Target, a CENP-V/GFA domain-containing protein: MIYTASCLCNGVQLSINAELNPIMVCHCKQCQKAQGAAFAAITQVQKTDLNIVQGENLLQAYFASPNKKRVFCKTCGSPIWSERLDKPEVVRLRVGLINEEISMPVISHAFVNSQVKWYPICDDARQYPNGVENP

Starting design, a 68-residue minibinder: GPPPPTPEQMEEFSANLMDAWTKETKRVKAQLPGAGPEEYSRVVVERPLKIQDEMDKEFAEELAAAAQ

Predicted structure:
């Protein structure tokens, strides 16, 4: 066990038995609404490295589209992870739930064309509007 | 230049990019079993940036081919 994560009420508790991947930030409107924030900050975690230590019965899914589900704690509402249904081996964990200090930085911003105007990107991480180049 | 990707093309690229990072993170861990947290983090960051450059180029080529 290398990292732990927990929701606001501490009812859902996870362990992660792997080094963390670099952080991606998604600025899309769905992520803004799902997080109630300027963006979602995520790290990809293999399900084989993830253990639900407590609160599996508190996890609830919202099926945002035919291929996307968003998992949250039904007690406190904390967003926990999202996943593509056609990629069941991984989850996109919300890094704010991780209890340990994270030395891994943000290295990518996706969907920056949807970025809120009240919080600028201040890092040098790669920015993707809806693709690698704008016409 | 190539047309901009659709949201679906961008989502697929992002998923592939994160999968490539996952592979590289495991490889760096195997190569540096005794590294401290700061050395590990520095090495991992440098390699994912190179991966992004290579995948950005391939993505641009794929978008150009699909537009033909």
């Amino acid at each position: 066990m290398i990292y732990t994560a927990s929701c606001l009420c501490n009812g859902v508790q996870l362990s992660i038995n792997a080094e963390l991947n670099p952080i991606m930030v998604c600025h899309c409107k769905q992520c803004q609404k799902a997080q109630g924030a300027a963006f979602a900050a995520i790290t990809q975690v293999q399900k084989t490295d993830l253990n639900i230590v407590q609160g599996e019965n508190l996890l609830q899914a919202y099926f945002a589209s035919p291929n996307k589900k968003r998992v949250f704690c039904k007690t406190c509402g904390s967003p926990i992870w999202s996943e593509r249904l056609d990629k069941p081996e991984v989850v996109r964990l919300r890094v704010g739930l991780i209890n340990e200090e994270i030395s891994m930085p943000v290295i990518s911003h996706a969907f920056v064309n949807s970025q809120v105007k009240w919080y600028p990107i201040c890092d040098d991480a790669r920015q993707y509007p809806n693709g690698v180049e704008n016409p | 230049g190539p047309p901009p990707p659709t949201p679906e093309q961008m989502e697929e690229f992002s998923a592939n990019l994160m999968d490539a990072w996952t592979k590289e993170t495991k490889r760096v861990k195997a190569q540096l079993p005794g590294a401290g947290p700061e050395e590990y983090s520095r090495v991992v960051v440098e390699r994912p940036l190179k991966i992004q450059d290579e995948m950005d180029k391939e993505f641009a080529e794929e978008l150009a081919a699909a537009a033909q």

The binder meets the target with two helices. Helix 1 crosses target strand residues M24, I42, Q44 and Y128, and reaches the target's basic R84, K87 and R92. Helix 2 runs past target loop residues M104 and P105 to R126 and Y128. All structures and outcomes here come from prediction rather than measurement, and real binding may differ. Every change is made in the binder, on the current lead, which is initially the starting design.

## Trial 1: M10I/T25H/D53Y

Binder M10 rests against target F111, Y128 and N130, T25 hydrogen-bonds to target N21, and D53 forms a salt bridge with target R126. The triple mutation severely compromises predicted affinity. The variant has no reliable placement, so lost polar pairings are only a possible cause.

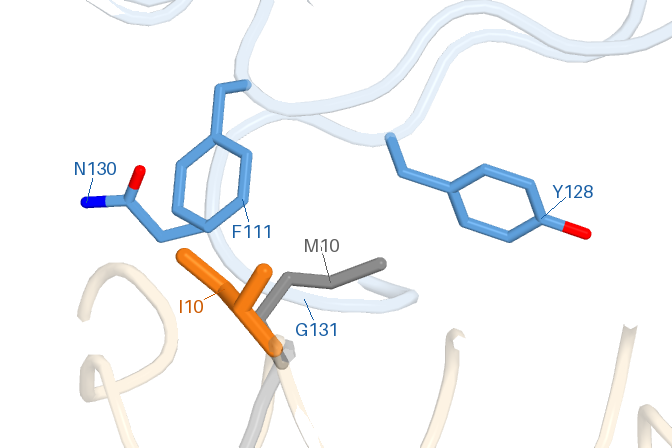
M10I overlaid on the earlier pose near target F111, Y128 and N130, with the old side chain gray, the new one orange and target residues blue. Dashes in these pictures mark polar contacts in a single prediction; a bond that most other predictions lack is treated as absent in the text.

## Trial 2: E11V/M18R

Two helix 1 residues change: E11, paired with target R92, and M18, nestled among target M24, I42, Q44 and R92. What follows for predicted binding is a large impairment. The binding geometry becomes uncertain. Removing an acid and adding arginine beside target R92 plausibly turns attraction into repulsion.

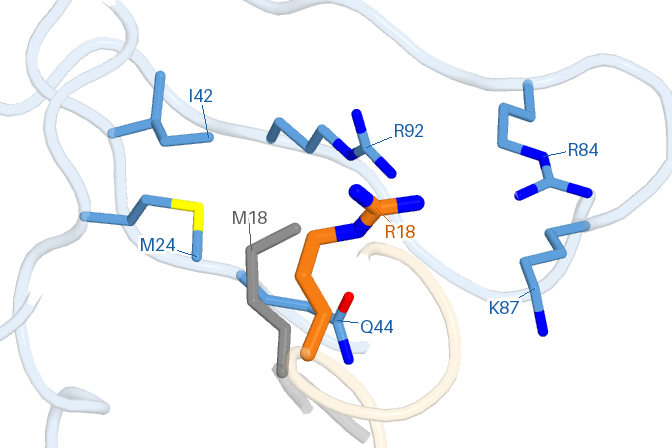
M18R overlaid on the earlier pose, with target M24, I42, Q44 and R92.

## Trial 3: P5S/W21I

Binder loop residue P5 touches target N130 and G131, while W21 covers target P22, M24 and I107. The model estimates that P5S/W21I greatly diminishes binding. No dependable complex emerges. Isoleucine may cover that nonpolar patch poorly, though its effect cannot be separated from that of P5S.

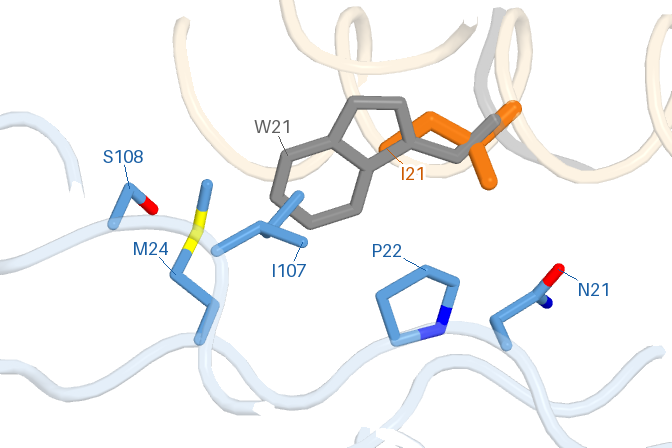
W21I beside target P22, M24 and I107.

## Trial 4: S14L/S41A

Binder S14 sits against target M24, and S41, on helix 2, grazes target S103 and M104. Upon S14L/S41A, the complex is predicted to form far more readily, and this becomes the current lead. L14 reaches target M24, F111 and Y128, while A41 remains peripheral. Leucine filling a hydrophobic space is the likeliest explanation, although neither change is tested alone.

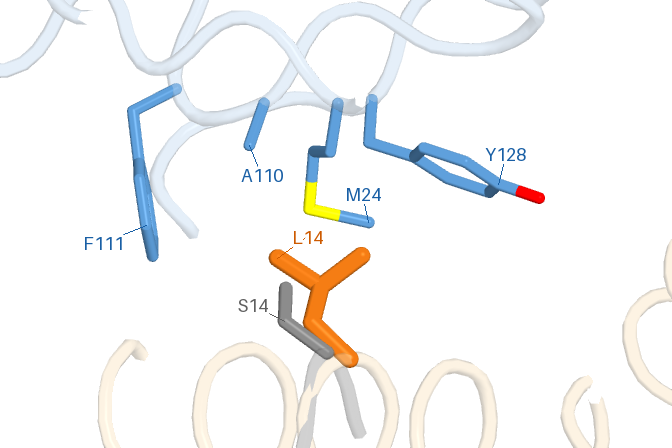
S14L among target M24, A110, F111 and Y128.

## Trial 5: D19P/L49I

Binder D19 hydrogen-bonds to target Q44 and pairs with target K87, and L49 contacts target I107. The mutations sharply compromise expected affinity. The model cannot place this variant with confidence. Proline removes the acidic group and probably distorts helix 1.

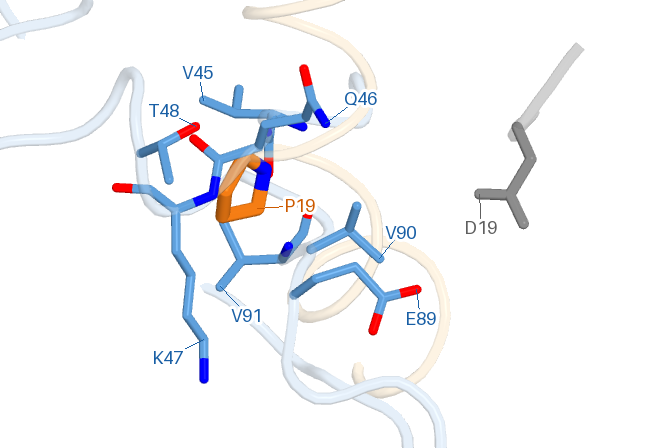
D19P overlaid on the earlier pose, near target Q46, E89 and V90.

## Trial 6: W21M/Y40F

The binder changes at W21, which spans target P22, M24 and I107, and at Y40, which meets target E19. The computed result is impaired binding. M21 keeps only target I107, while F40 adds target M104. Binder P48 and L49 also lose contacts, so thinner coverage of target P22 and I107 may outweigh the addition.

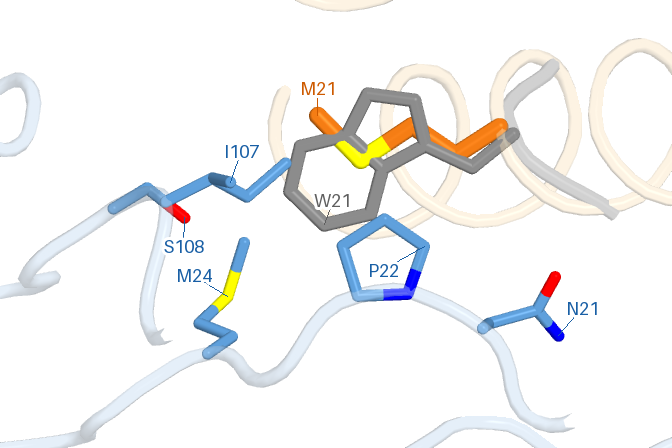
W21M with target P22, M24 and I107.

## Trial 7: A15T/K26L

Binder A15 touches target K87, and K26 makes a hydrogen bond to target Q46 and a salt bridge to target D49. By the model's estimate, A15T/K26L diminishes binding. T15 gains hydrogen bonds to target R84 and R92, but L26 finds no lasting partner. The new bonds apparently fail to repay the loss of lysine's interactions.

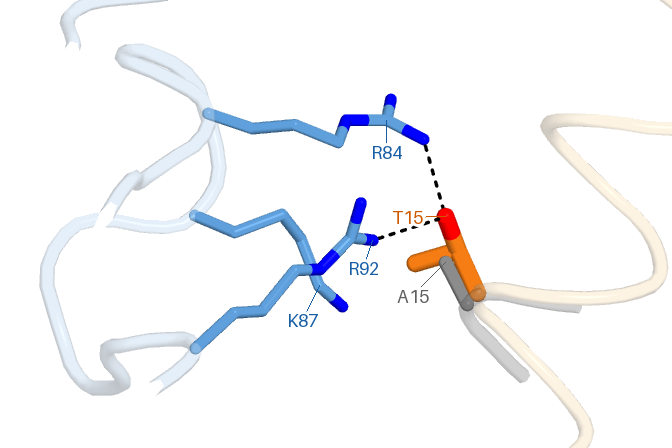
A15T near target R84, K87 and R92.

## Trial 8: T6L/K26T/Q52F

Binder T6 contacts target P135, K26 engages target Q46 and D49, and Q52 hydrogen-bonds to the target's Y128 and I107 backbone. With these changes, the modelled complex forms far less readily. Its arrangement is unresolved, but phenylalanine cannot supply glutamine's hydrogen bonds, nor threonine lysine's charge, and both losses may matter.

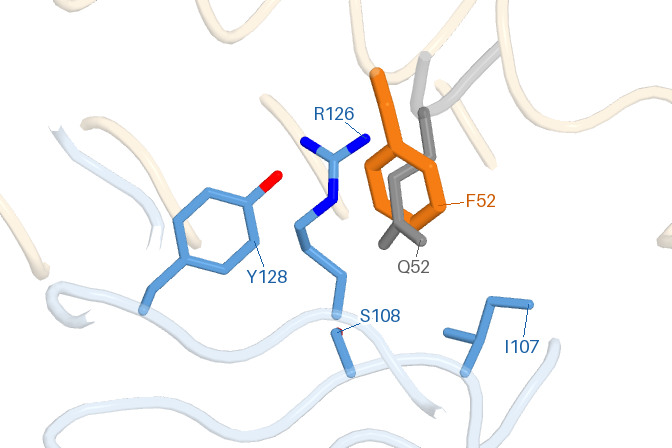
Q52F beside target I107, S108, R126 and Y128.

## Trial 9: D19T/V44A/P48V

Binder D19 engages target Q44 and K87, close to the like-charged target E89. On helix 2, V44 touches target M104 and P48 touches target P22. The triple mutation boosts predicted affinity and becomes the current lead. All three new side chains only skim the target, so their contacts do not explain the gain. Replacing a proline may steady helix 2.

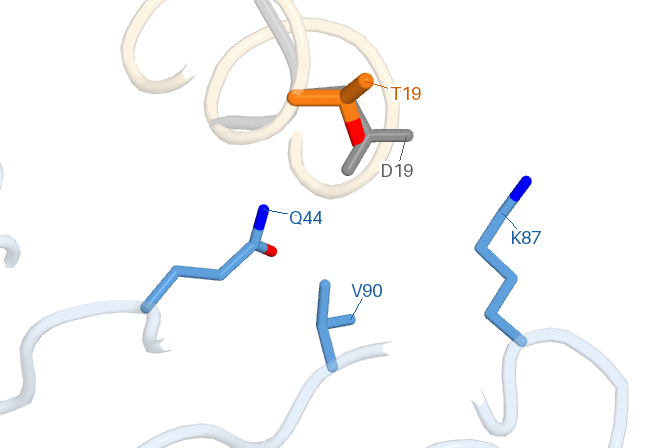
D19T near target Q44, K87 and V90.

## Trial 10: T19N/E38I/D56I

Binder T19 and E38 lightly brush target Q44 and S103, respectively, while D56 pairs with target R126 and hydrogen-bonds to target Y128. Changing all three brings a large predicted impairment. N19 gains a hydrogen bond to target Q44, and I38 stays marginal. I56 still touches target R126 and Y128 but without either polar bond, probably the main cost.

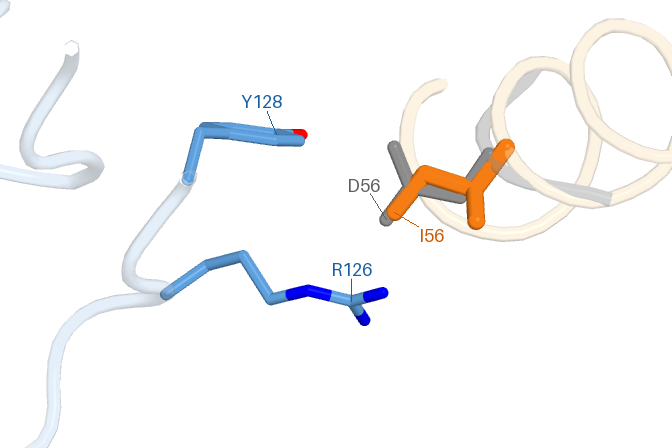
D56I against target R126 and Y128.

## Trial 11: W21M/Y40F

This pair returns on a lead carrying T19, A44 and V48. Binder W21 covers target P22, M24, I107 and S108, and Y40 meets target E19. The model estimates essentially unchanged binding, and the lead stays. Again M21 retains only target I107 and F40 adds target M104. This time binder V48 settles against target P22 and I107, perhaps compensating for the missing ring.

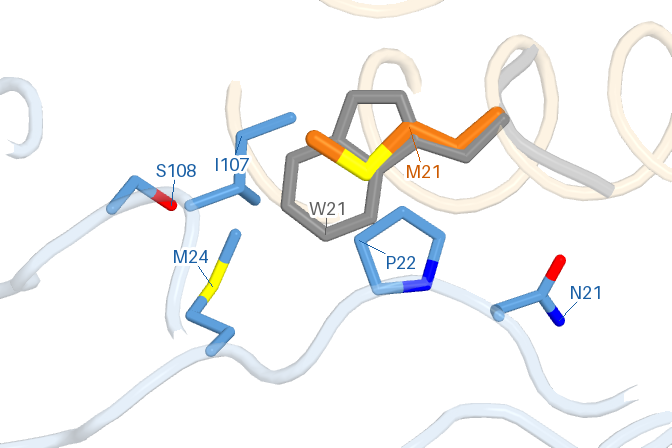
W21M with target P22, M24, I107 and S108.

## Trial 12: L17W/Q52H

Binder L17 leans on target Y128, and Q52 hydrogen-bonds to target S108 and Y128. Upon L17W/Q52H, the complex is expected to form much less readily. W17 extends to target M24 and S108, while binder W21 loses its contact with the latter. H52 touches target I107 and R126 without glutamine's hydrogen bonds. Crowding and lost polar bonds are both plausible causes.

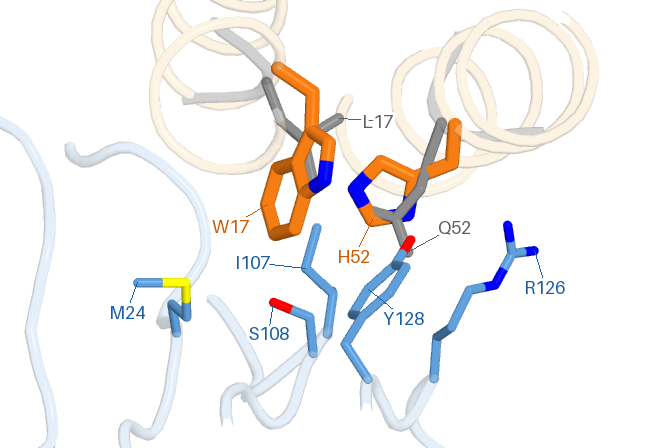
L17W and Q52H among target M24, I107, S108, R126 and Y128.

## Trial 13: T19D/Y40F

Binder T19 scarcely reaches target Q44, and Y40 lies against target E19. The double mutation boosts computed affinity and is carried forward as the current lead. D19 restores the hydrogen bond to target Q44 and the salt bridge to target K87. F40 adds target M104, now with binder W21 still present. Charge pairing and extra nonpolar contact may both contribute.

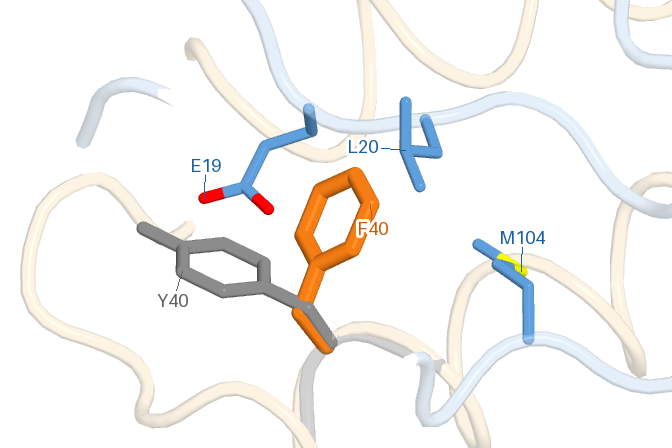
Y40F beside target E19, L20 and M104.

## Trial 14: A15K/K26N

The changes fall on binder A15, next to target R84 and K87, and K26, paired with target D49. The predicted consequence is weaker binding. K15 keeps alanine's neighbours but brings positive charge close to target K87, and N26 has no stable contact. Repulsion and the missing salt bridge could each be responsible.

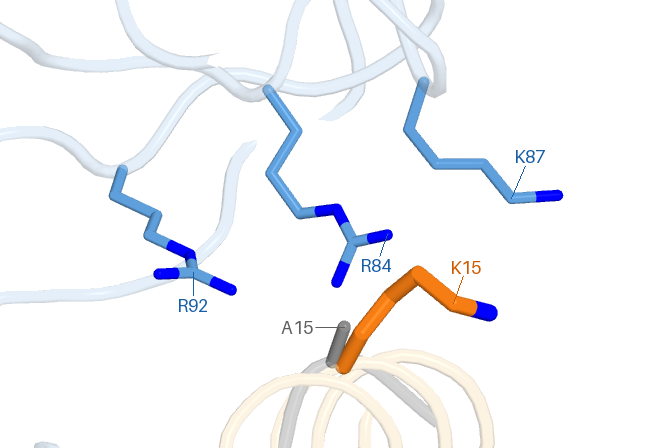
A15K near target R84, K87 and R92.

## Trial 15: M10D/L17M

Binder M10 rests on target F111 and Y128, and L17 also contacts target Y128. The model estimates that M10D/L17M diminishes binding. D10 touches only target N130, M17 hardly reaches target Y128, and binder Q52 loses its hydrogen bond to that tyrosine. The aromatic patch seems to need close hydrophobic cover.

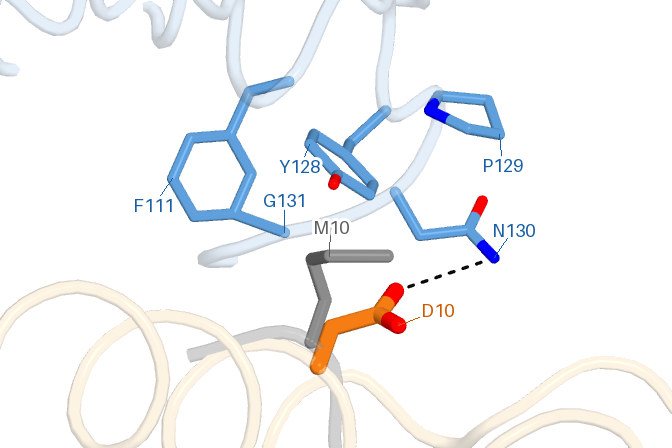
M10D with target F111, Y128 and N130.

## Trial 16: W21M/A44V

Binder W21 spans target P22, M24, I107 and S108, while A44 just grazes target M104. Upon W21M/A44V, the modelled complex forms about as readily, so the lead is kept. M21 holds only target P22, but V44 contacts target P22 and M104, and V48 reaches target I107. As in trial 11, helix 2 may make up for the smaller side chain.

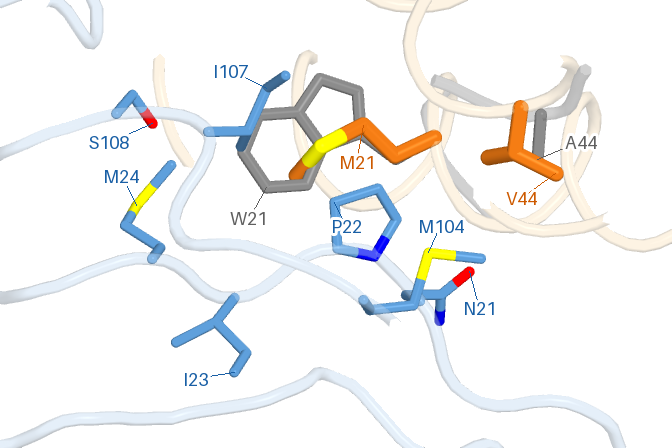
W21M and A44V among target P22, M24, M104 and I107.

## Trial 17: T25Y/L49F

Binder T25 hydrogen-bonds to target N21, and L49 sits against target I107. The mutations heavily compromise predicted affinity. Y25 touches target L20, N21, P22 and M104 but lacks the hydrogen bond, while F49 keeps target I107. Binder M18 loses target I42 and W21 loses target S108, suggesting that the added bulk unsettles helix 1.

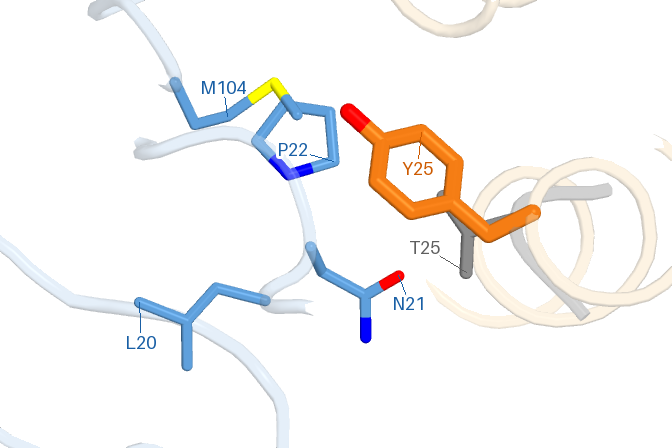
T25Y beside target L20, N21, P22 and M104.

## The resulting design

The highest-ranked variant is that of trial 13, which differs from the start by S14L/Y40F/S41A/V44A/P48V. It is predicted to bind far better than the start, and its interface is modelled with confidence.

Final sequence: GPPPPTPEQMEEFLANLMDAWTKETKRVKAQLPGAGPEEFARVAVERVLKIQDEMDKEFAEELAAAAQ

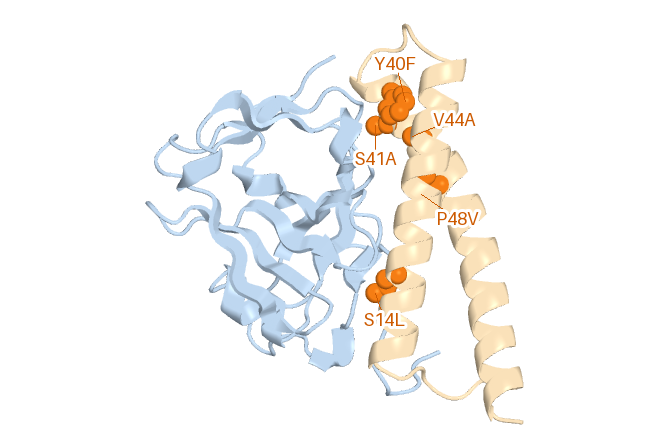
The final complex, with the target pale blue, the binder pale orange and side chains that differ from the start as orange spheres.

## What the predictions favor

Because every trial combines changes, preferences at single positions are inferences. The predictions favor a hydrophobic face on helix 1: binder M10, F13, L14 and L17 around target F111 and Y128, with M18 and W21 over target M24. Methionine at position 21 is tolerated in variants carrying F40 and V48, but brings no gain. On helix 2, the favored combination is nonpolar, with phenylalanine at 40, alanine at 41 and 44, valine at 48 and leucine at 49.

Around this core, the predictions favor matched polar partners: binder D19 with target Q44 and K87, binder K26 with target D49, and binder D53 and D56 with target R126. Binder T25 supplies a hydrogen bond to target N21, and binder Q52 does the same for target S108 and Y128.

They disfavor positive charge at binder positions 15 and 18 near the target's basic cluster, an acid at 10, proline at 19, and aromatic rings in place of the hydrogen-bonding groups at 25 and 52. Variants that gain contacts while giving up these polar pairings are generally predicted to bind worse.